The target is an archaeal HypC/HybG/HupF family hydrogenase formation chaperone.

Target sequence: MCLAYPGKVVELKNKGAVALVDYGNQQREASNVLMHAKPGQWVLVQQKVIVQTLSKKEALESLDAWSEAAKEETKES

Starting nanobody, numbered sequentially along the chain: QVQLVESGGGLVQAEGSLRLSCLVSGDFTIGAILGWYRQAPGKQREFVARIHGNGMIEYADSVRGRFTISKDNSKKTLYLQMGSLQPEDTAVYYCRLIGRGSYWGQGTQVTVSS

Co-folded model of the target and the binder:
């Protein structure tokens, strides 16, 4: 069960049916046929499909939470 | 600013059950991670369970199968249902929110007698 990491839509392709999503260190394509997200929007992707949009506040909080949780994982080893 | 208030701790016999609650108030969103940690006397605070914004749940191996984390977004409340309790589960249990910062509750004592 994968935990969705937020990404930001930077480009639309195929007349909007595909979005290029930026995760900071990597960009990946995802289907945009369910949510119809636009460039600049934050999104969650599951199985290469955009399944949810997030406000900027929600996305930034999720990114900060992920960063802090990763620090705890390294300490537990 | 976020505040967390735990309740539901107490004394319980081994093999018993207890449900902890944590009321969360303040400025946070669905992006935050909510969790439970515990600290036994003389030990460091350890992870117990957490629930992510998308509903994904993680447990420490020591509690998997016995404890269940859940939340009620409308009540802004995090829960920990603890079953099959053993004396080694005795600890102060802390609620935590991880978001734009890290916030802790005051803790609630759980004591499991044999």
């Amino acid at each position: 069960m994968c935990l969705a990491y937020p990404g930001k839509v930077v480009e639309l392709k195929n007349k909007g049916a595909v979005a290029l999503v930026d995760y900071g260190n990597q960009q990946r394509e995802a289907s945009n046929v369910l949510m119809h997200a636009k460039p600049g929007q934050w999104v969650l992707v599951q199985q290469k499909v955009i399944v949810q949009t997030l406000s900027k506040k929600e996305a930034l909080e999720s990114l900060d939470a992920w960063s802090e949780a990763a620090k705890e994982e390294t300490k537990e080893s | 600013q976020v505040q967390l208030v735990e309740s539901g701790g107490g004394l319980v016999q081994a093999e018993g059950s207890l449900r902890l609650s944590c009321l969360v108030s303040g400025d946070f969103t669905i992006g935050a991670i909510l969790g439970w940690y515990r600290q036994a006397p003389g030990k460091q605070r350890e992870f117990v369970a957490r629930i992510h914004g998308n509903g994904m749940i993680e447990y420490a191996d020591s509690v998997r199968g016995r404890f269940t984390i859940s939340k009620d977004n409308s009540k802004k409340t995090l829960y920990l249902q603890m079953g099959s309790l053993q004396p080694e589960d005795t600890a102060v249990y802390y609620c935590r929110l991880i978001g734009r910062g890290s916030y802790w509750g005051q803790g609630t004592q759980v004591t499991v007698s044999s």

Nothing here was measured: all structures and outcomes are computed predictions.

F28N+I33M yielded a binder predicted to grip the target less firmly than the baseline, the best design so far and here the starting nanobody. In CDR1, F28 had only grazed the target's E61, while I33 rested on the target's helical A65. The variant could not be placed reliably, so its contacts were unknown, and the baseline stood.

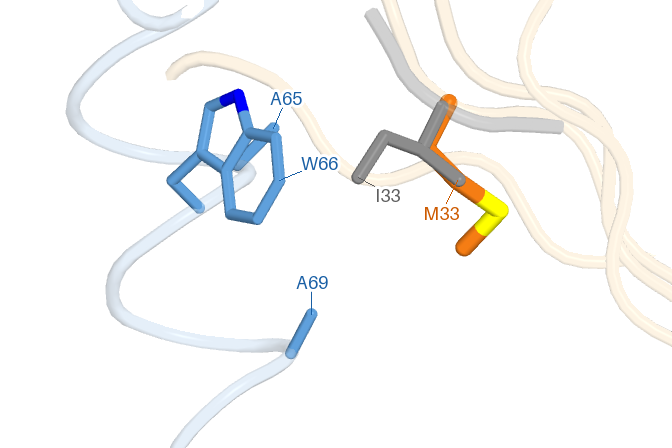
I33M near target A65, W66 and A69, laid onto the baseline pose, with the old side chain gray, the new one orange and target residues blue. Throughout, dashed lines are the polar contacts of just the one model drawn; the discussion ignores those that don't recur across predictions.

In the D27N+R100N variant, predicted recognition of the target was poorer. D27 in CDR1 had formed a salt bridge with target K57, and R100 in CDR3 had formed one with target D64 while lying against L60 and E61. Neutral asparagine can replace neither charge, a plausible reason for the decline, though no dependable pose emerged. Both edits were dropped.

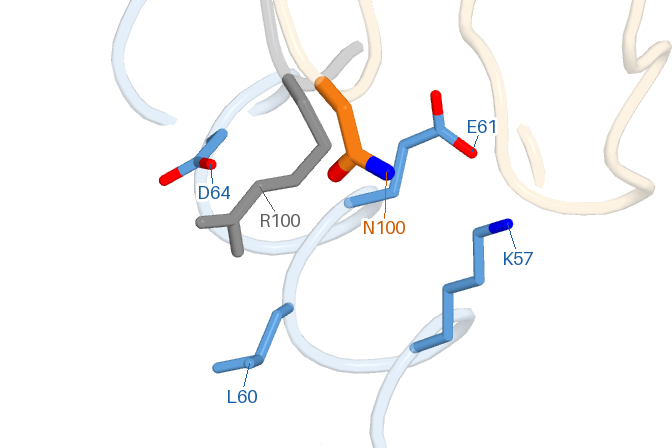
R100N near target K57, L60, E61 and D64, laid onto the baseline pose.

With I98M+R100I included, the binder was expected to underperform the baseline. I98 in CDR3 had sat against target A65 and E68. Methionine made that position more flexible, and isoleucine at 100 removed the charge facing target D64. The binding mode was too uncertain to show which mattered, and neither was kept.

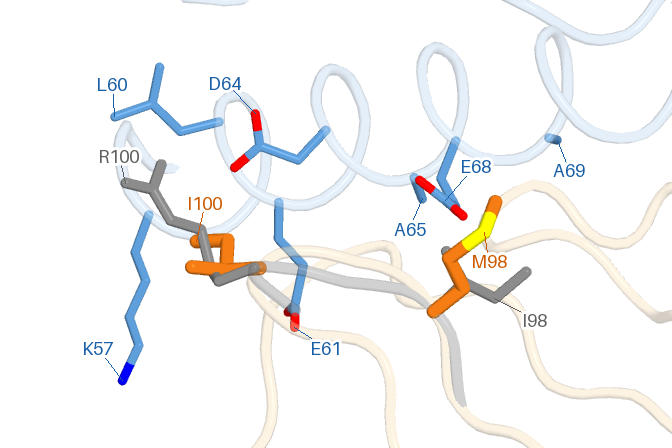
I98M and R100I near target L60, E61, D64, A65 and E68, laid onto the baseline pose.

G53I+N54L gave a binder predicted to hold the target more firmly. In CDR2, G53 had made no steady contact, and N54 had only brushed target L3 and A4. Now I53 nestled against the target's A4, L44 and L54, and the binder's L54 met target L44 and Q46. Covering this largely nonpolar patch with greasy side chains probably outweighed the loss of the bridge from R100 to target D64. This variant became the baseline.

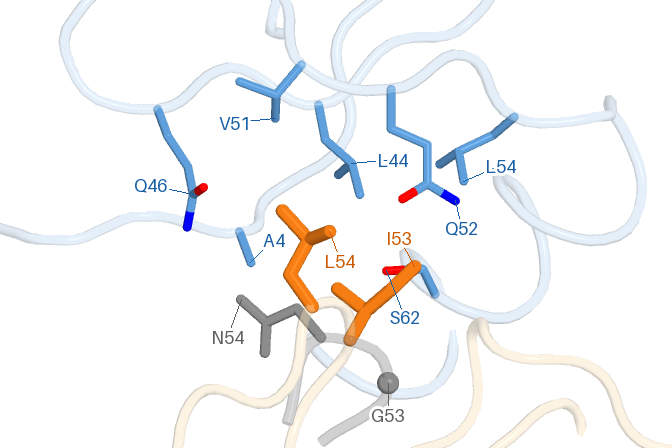
G53I and N54L beside target A4, L44, Q46 and L54.

In the H52Y+I98F+R100H variant, modelled recognition was better. Y52 in CDR2 lay against target W66, as histidine had. F98 extended the old contact with target A65 and E68 to A69 and E72, suggesting that a broad ring suited the flat face left by the helix's alanines. R100 had by then been only loosely engaged, whereas H100 hydrogen-bonded to target E61 and made a backbone hydrogen bond with E68. The binder's G31 and A32 also gained backbone bonds to target E61, and I33 reached W66. No single edit could be credited, and all three were carried forward.

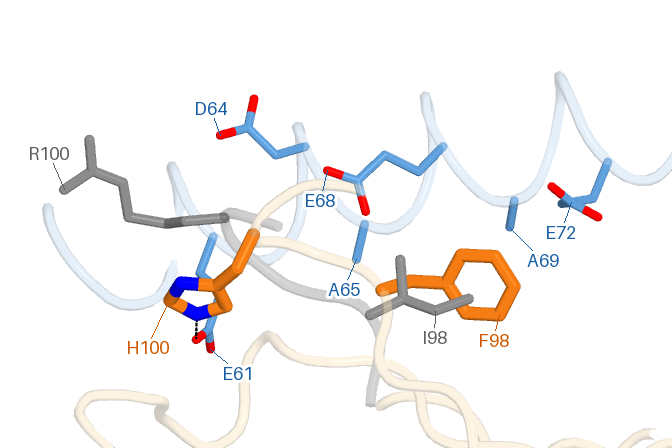
I98F and R100H beside target E61, D64, A65, E68, A69 and E72.

Carrying I33V+L54M+R96Y, the binder was predicted to fall far short of the baseline. I33 had touched target A65 and W66, the binder's L54 had covered target A4, L44 and Q46, and R96 in CDR3 had paired with target E72. The edits shortened one nonpolar side chain, made another more flexible and removed a positive charge. Any of these could have hurt, and no trustworthy pose was found. The baseline was retained.

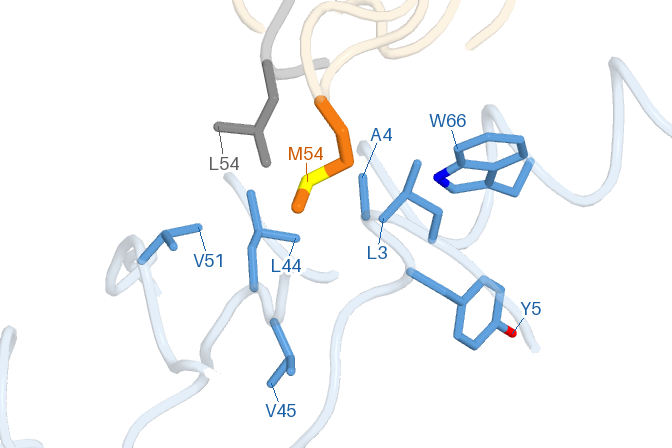
L54M near target L3, A4, L44 and W66, laid onto the baseline pose.

T29E+F98Y produced a binder with a much weaker predicted grip. T29 in CDR1 had lain against the target's K57 and E58 and hydrogen-bonded to E61 through both backbone and side chain. A glutamate there might be repelled by those two acids, while tyrosine added a hydroxyl to the ring covering target A65 and A69. With the placement uncertain, both explanations remained inferences, and the edits were discarded.

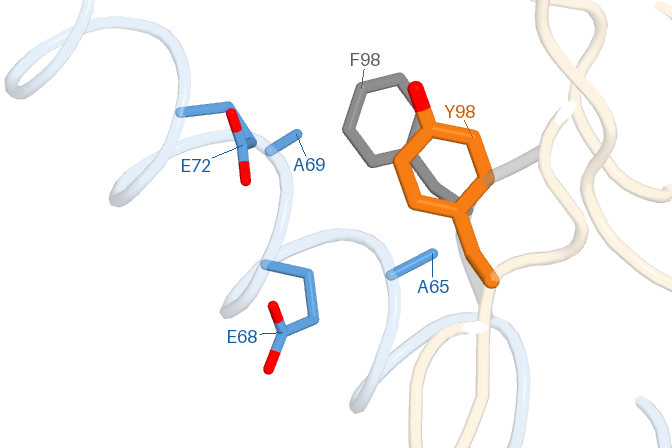
F98Y near target A65, E68, A69 and E72.

In the D27T+R50F+Y52I variant, computed recognition was far poorer. The edits took away D27's charge opposite target K57, the charge of R50 in CDR2 opposite target E73, and Y52's ring against target W66. Losing two salt bridges and an aromatic contact together could account for the result, although no reliable complex was obtained. None was adopted.

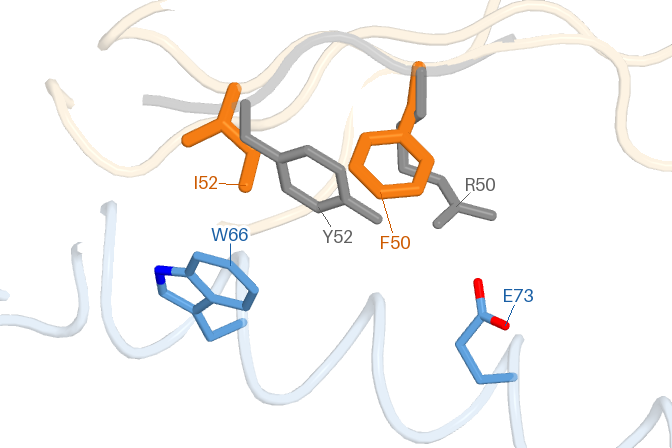
R50F and Y52I near target W66 and E73, laid onto the baseline pose.

With Y52F+I53V, the binder was expected to trail the baseline by a wide margin. Yet F52 still met target W66, V53 still met target L44, and R96 even added contact with target E72. The binder had lost only a hydroxyl and one carbon, and the contacts did not explain so large a drop. Y52 and I53 stayed.

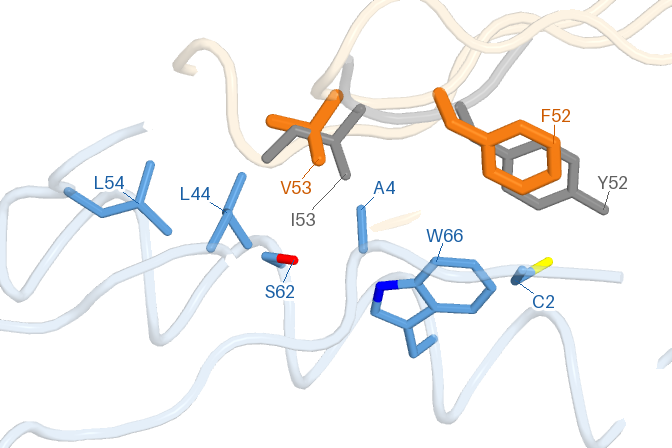
Y52F and I53V beside target A4, L44, L54 and W66.

G99T+G101S yielded a binder predicted to grip far less firmly. Both CDR3 glycines had made backbone hydrogen bonds with target E68. T99 instead touched target E61 and bonded to the backbone of A65, while S101 made no lasting contact. The binder's G31 and H100 lost their bonds to target E61, R50 switched from target E73 to E72, and framework Y37 gained a bond to E72. Added bulk may have disturbed the loop's fit along the helix. The baseline did not change.

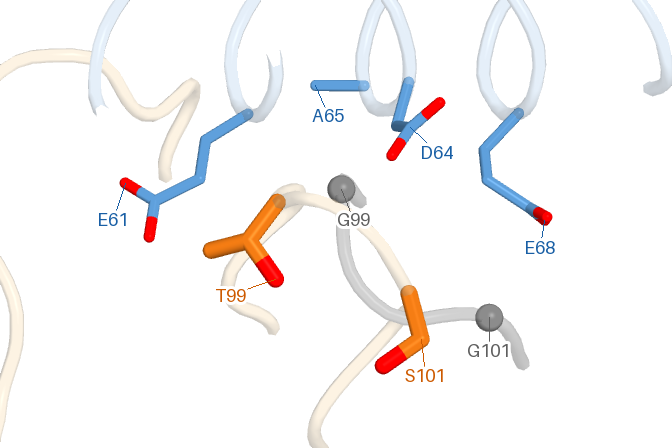
G99T and G101S beside target E61, D64, A65 and E68.

In the I33L+R96N+L97H variant, predicted recognition was much poorer. Leucine reshaped the side chain that met target A65 and W66, asparagine removed the charge paired with target E72, and histidine replaced a CDR3 leucine that had scarcely reached target E68. No pose was dependable. As with I33V+L54M+R96Y, positions 33 and 96 changed together, so their effects could not be separated. The edits were set aside.

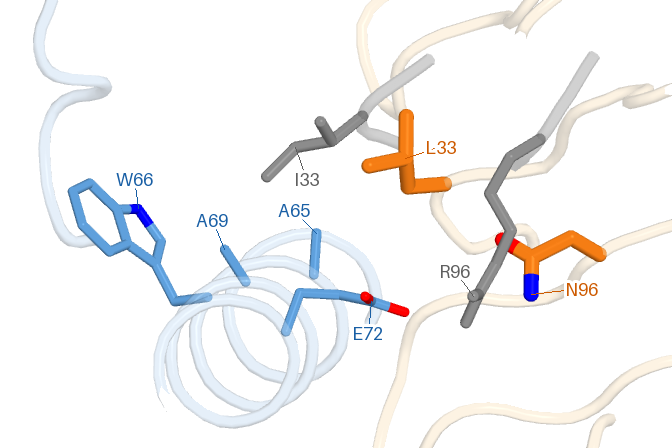
I33L and R96N near target A65, W66, A69 and E72.

With M56Q+E58K+G101R included, the binder was predicted to outbind the baseline. The binder's E58 in CDR2 had sat close to the like-charged target E73, whereas K58 formed a salt bridge with target E76. Turning repulsion into attraction was the likeliest benefit, though it was not tested alone. Q56 settled against target L3, which methionine had only skimmed, and Y52 gained a hydrogen bond to target E73. R101 gave up glycine's backbone bond to target E68, so that bond was not essential. G31 and A32 lost their bonds to target E61, and G99 traded its bond to E68 for one to the A65 backbone. This became the baseline.

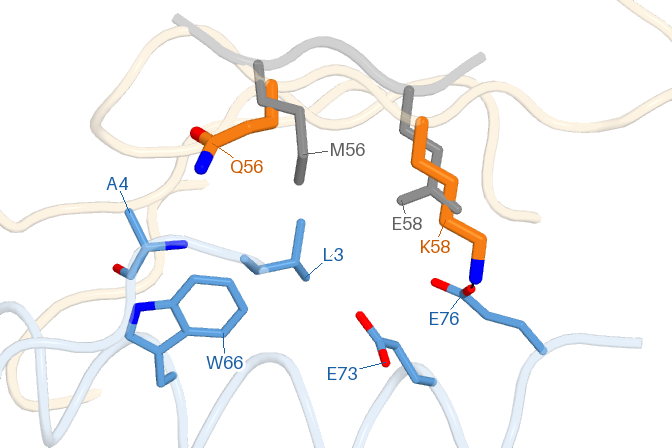
M56Q and E58K beside target L3, W66, E73 and E76.

I53G+L54N+H100R, which restored three starting residues, gave a binder with a far weaker modelled grip. Both CDR2 positions left target L44: G53 hardly reached A4, and N54 lay against L3, A4 and W66. R100 formed a salt bridge with target D64 but lacked histidine's contacts with L60 and E61. The pose shifted, and T29 lost its hold on target K57 and E61. The result supported the idea that the nonpolar CDR2 pair helped seat the binder, and the reversions were rejected.

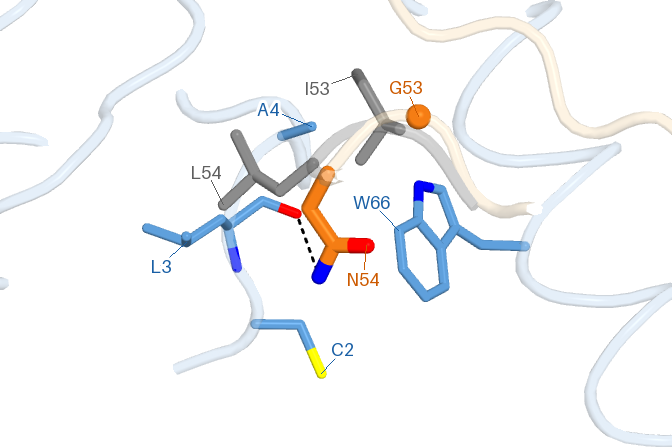
I53G and L54N near target L3, A4 and W66, with the old binder laid onto the new pose.

In the A32V+R96K variant, computed recognition was better. A32 in CDR1 had made only glancing contact with target E61 and A65, whereas V32 rested against E61, perhaps filling a small gap. K96 kept the salt bridge with target E72, suggesting that charge mattered more there than arginine's shape. The binder's S102 gained a hydrogen bond to target E68, while H100 lost contact with L60. Both edits entered the baseline.

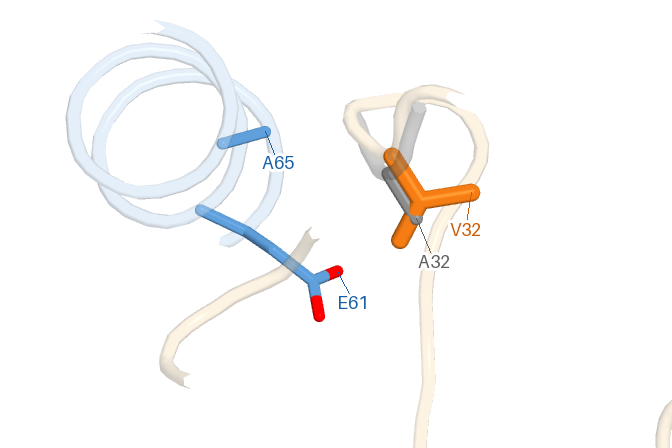
A32V beside target E61 and A65.

Carrying I30L+R50F+S102K, the binder was expected to underperform the baseline badly. I30 in CDR1 had leaned on the target's L54 and E58, R50 had bridged to target E73 and E76, and S102 had bonded to target E68. No convincing pose was found. R50F had now appeared in two large declines, consistent with a need for positive charge there, but always alongside other edits. The baseline held.

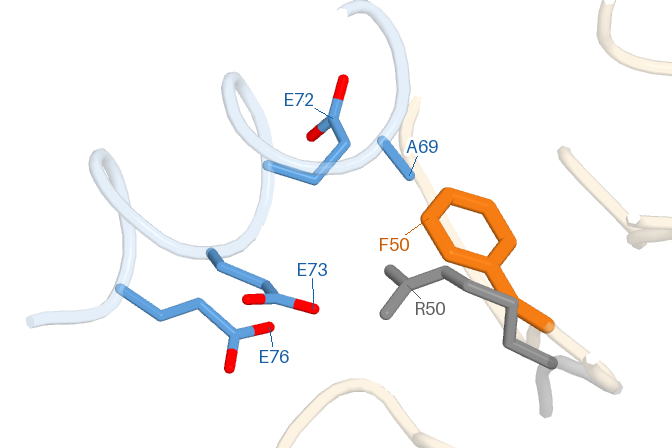
R50F near target A69, E72, E73 and E76.

D27Y+F98L yielded a binder predicted to grip less firmly. Y27 touched and hydrogen-bonded to target K57, but without aspartate's salt bridge. L98 still covered target A65, E68 and A69 but no longer reached E72. The binder's Y37 and R50 picked up target E72, while G99, H100 and S102 lost contacts with target A65, E61 and E68, respectively. The smaller side chain may have supported CDR3 less well, though the lost charge could also have contributed. Neither edit was kept.

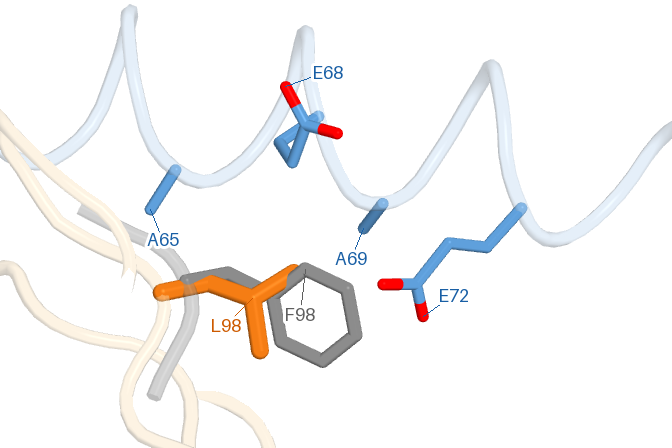
F98L beside target A65, E68, A69 and E72.

In the G31M+V32R variant, predicted recognition was far poorer. G31 in CDR1 had sat just within reach of target E58, E61, S62 and A65, while M31 found no stable contact. R32 touched target A65 and formed a salt bridge with E61. Despite that and a few other gains, I30 lost the target's L54, G99 its bond to target A65, and H100 its packing against target E61. Two long side chains may have crowded a loop lying close to the helix. The edits were dropped.

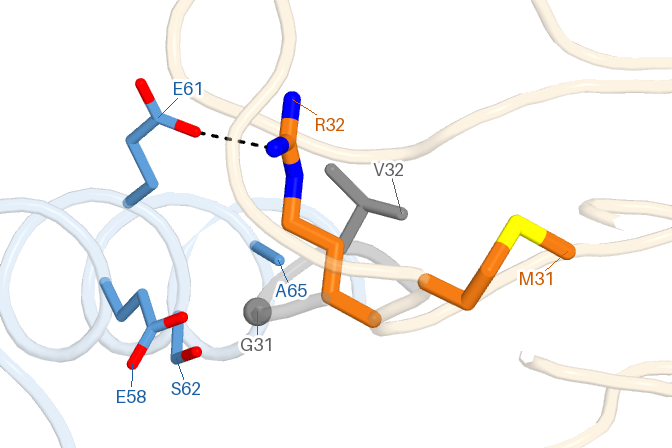
G31M and V32R beside target E58, E61, S62 and A65.

The best design overall was therefore the baseline reached with A32V+R96K, carrying A32V+H52Y+G53I+N54L+M56Q+E58K+R96K+I98F+R100H+G101R. It was predicted to bind far better than the starting nanobody, with a confidently modelled interface.

Final sequence: QVQLVESGGGLVQAEGSLRLSCLVSGDFTIGVILGWYRQAPGKQREFVARIYILGQIKYADSVRGRFTISKDNSKKTLYLQMGSLQPEDTAVYYCKLFGHRSYWGQGTQVTVSS

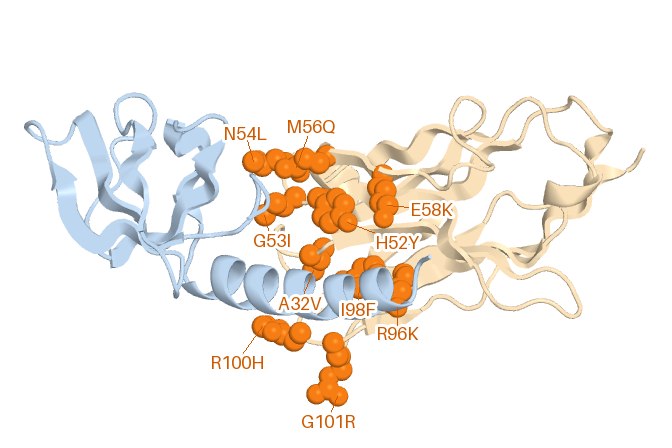
The whole final complex, with the target pale blue, the binder pale orange and side chains that differ from the start shown as orange spheres.

Taken together, the predictions favored a binder that ran along the target's acidic helix and also covered the nearby nonpolar patch. That patch, around target A4 and L44, suited sizeable aliphatic side chains, I53 and L54 on the binder. The helix's exposed face suited Y52 against target W66, F98 across A65 to E72, and I33 against A65 and W66. Charges were best matched locally, with the binder's R50, K58 and K96 facing target E72, E73 and E76, and D27 facing target K57. Around target E58, E61 and D64, the favored binder residues were the hydrogen-bonding T29 and H100 and the nonpolar I30 and V32, with glycine kept at 31 and 99.

Because every variant combined edits, these preferences remained inferences. The predictions argued against placing acids opposite the target's glutamates, removing the charges at binder positions 27, 50 and 96, shrinking the side chains at 53 and 98, and adding bulk at 31 or 99, even when a variant gained a new salt bridge.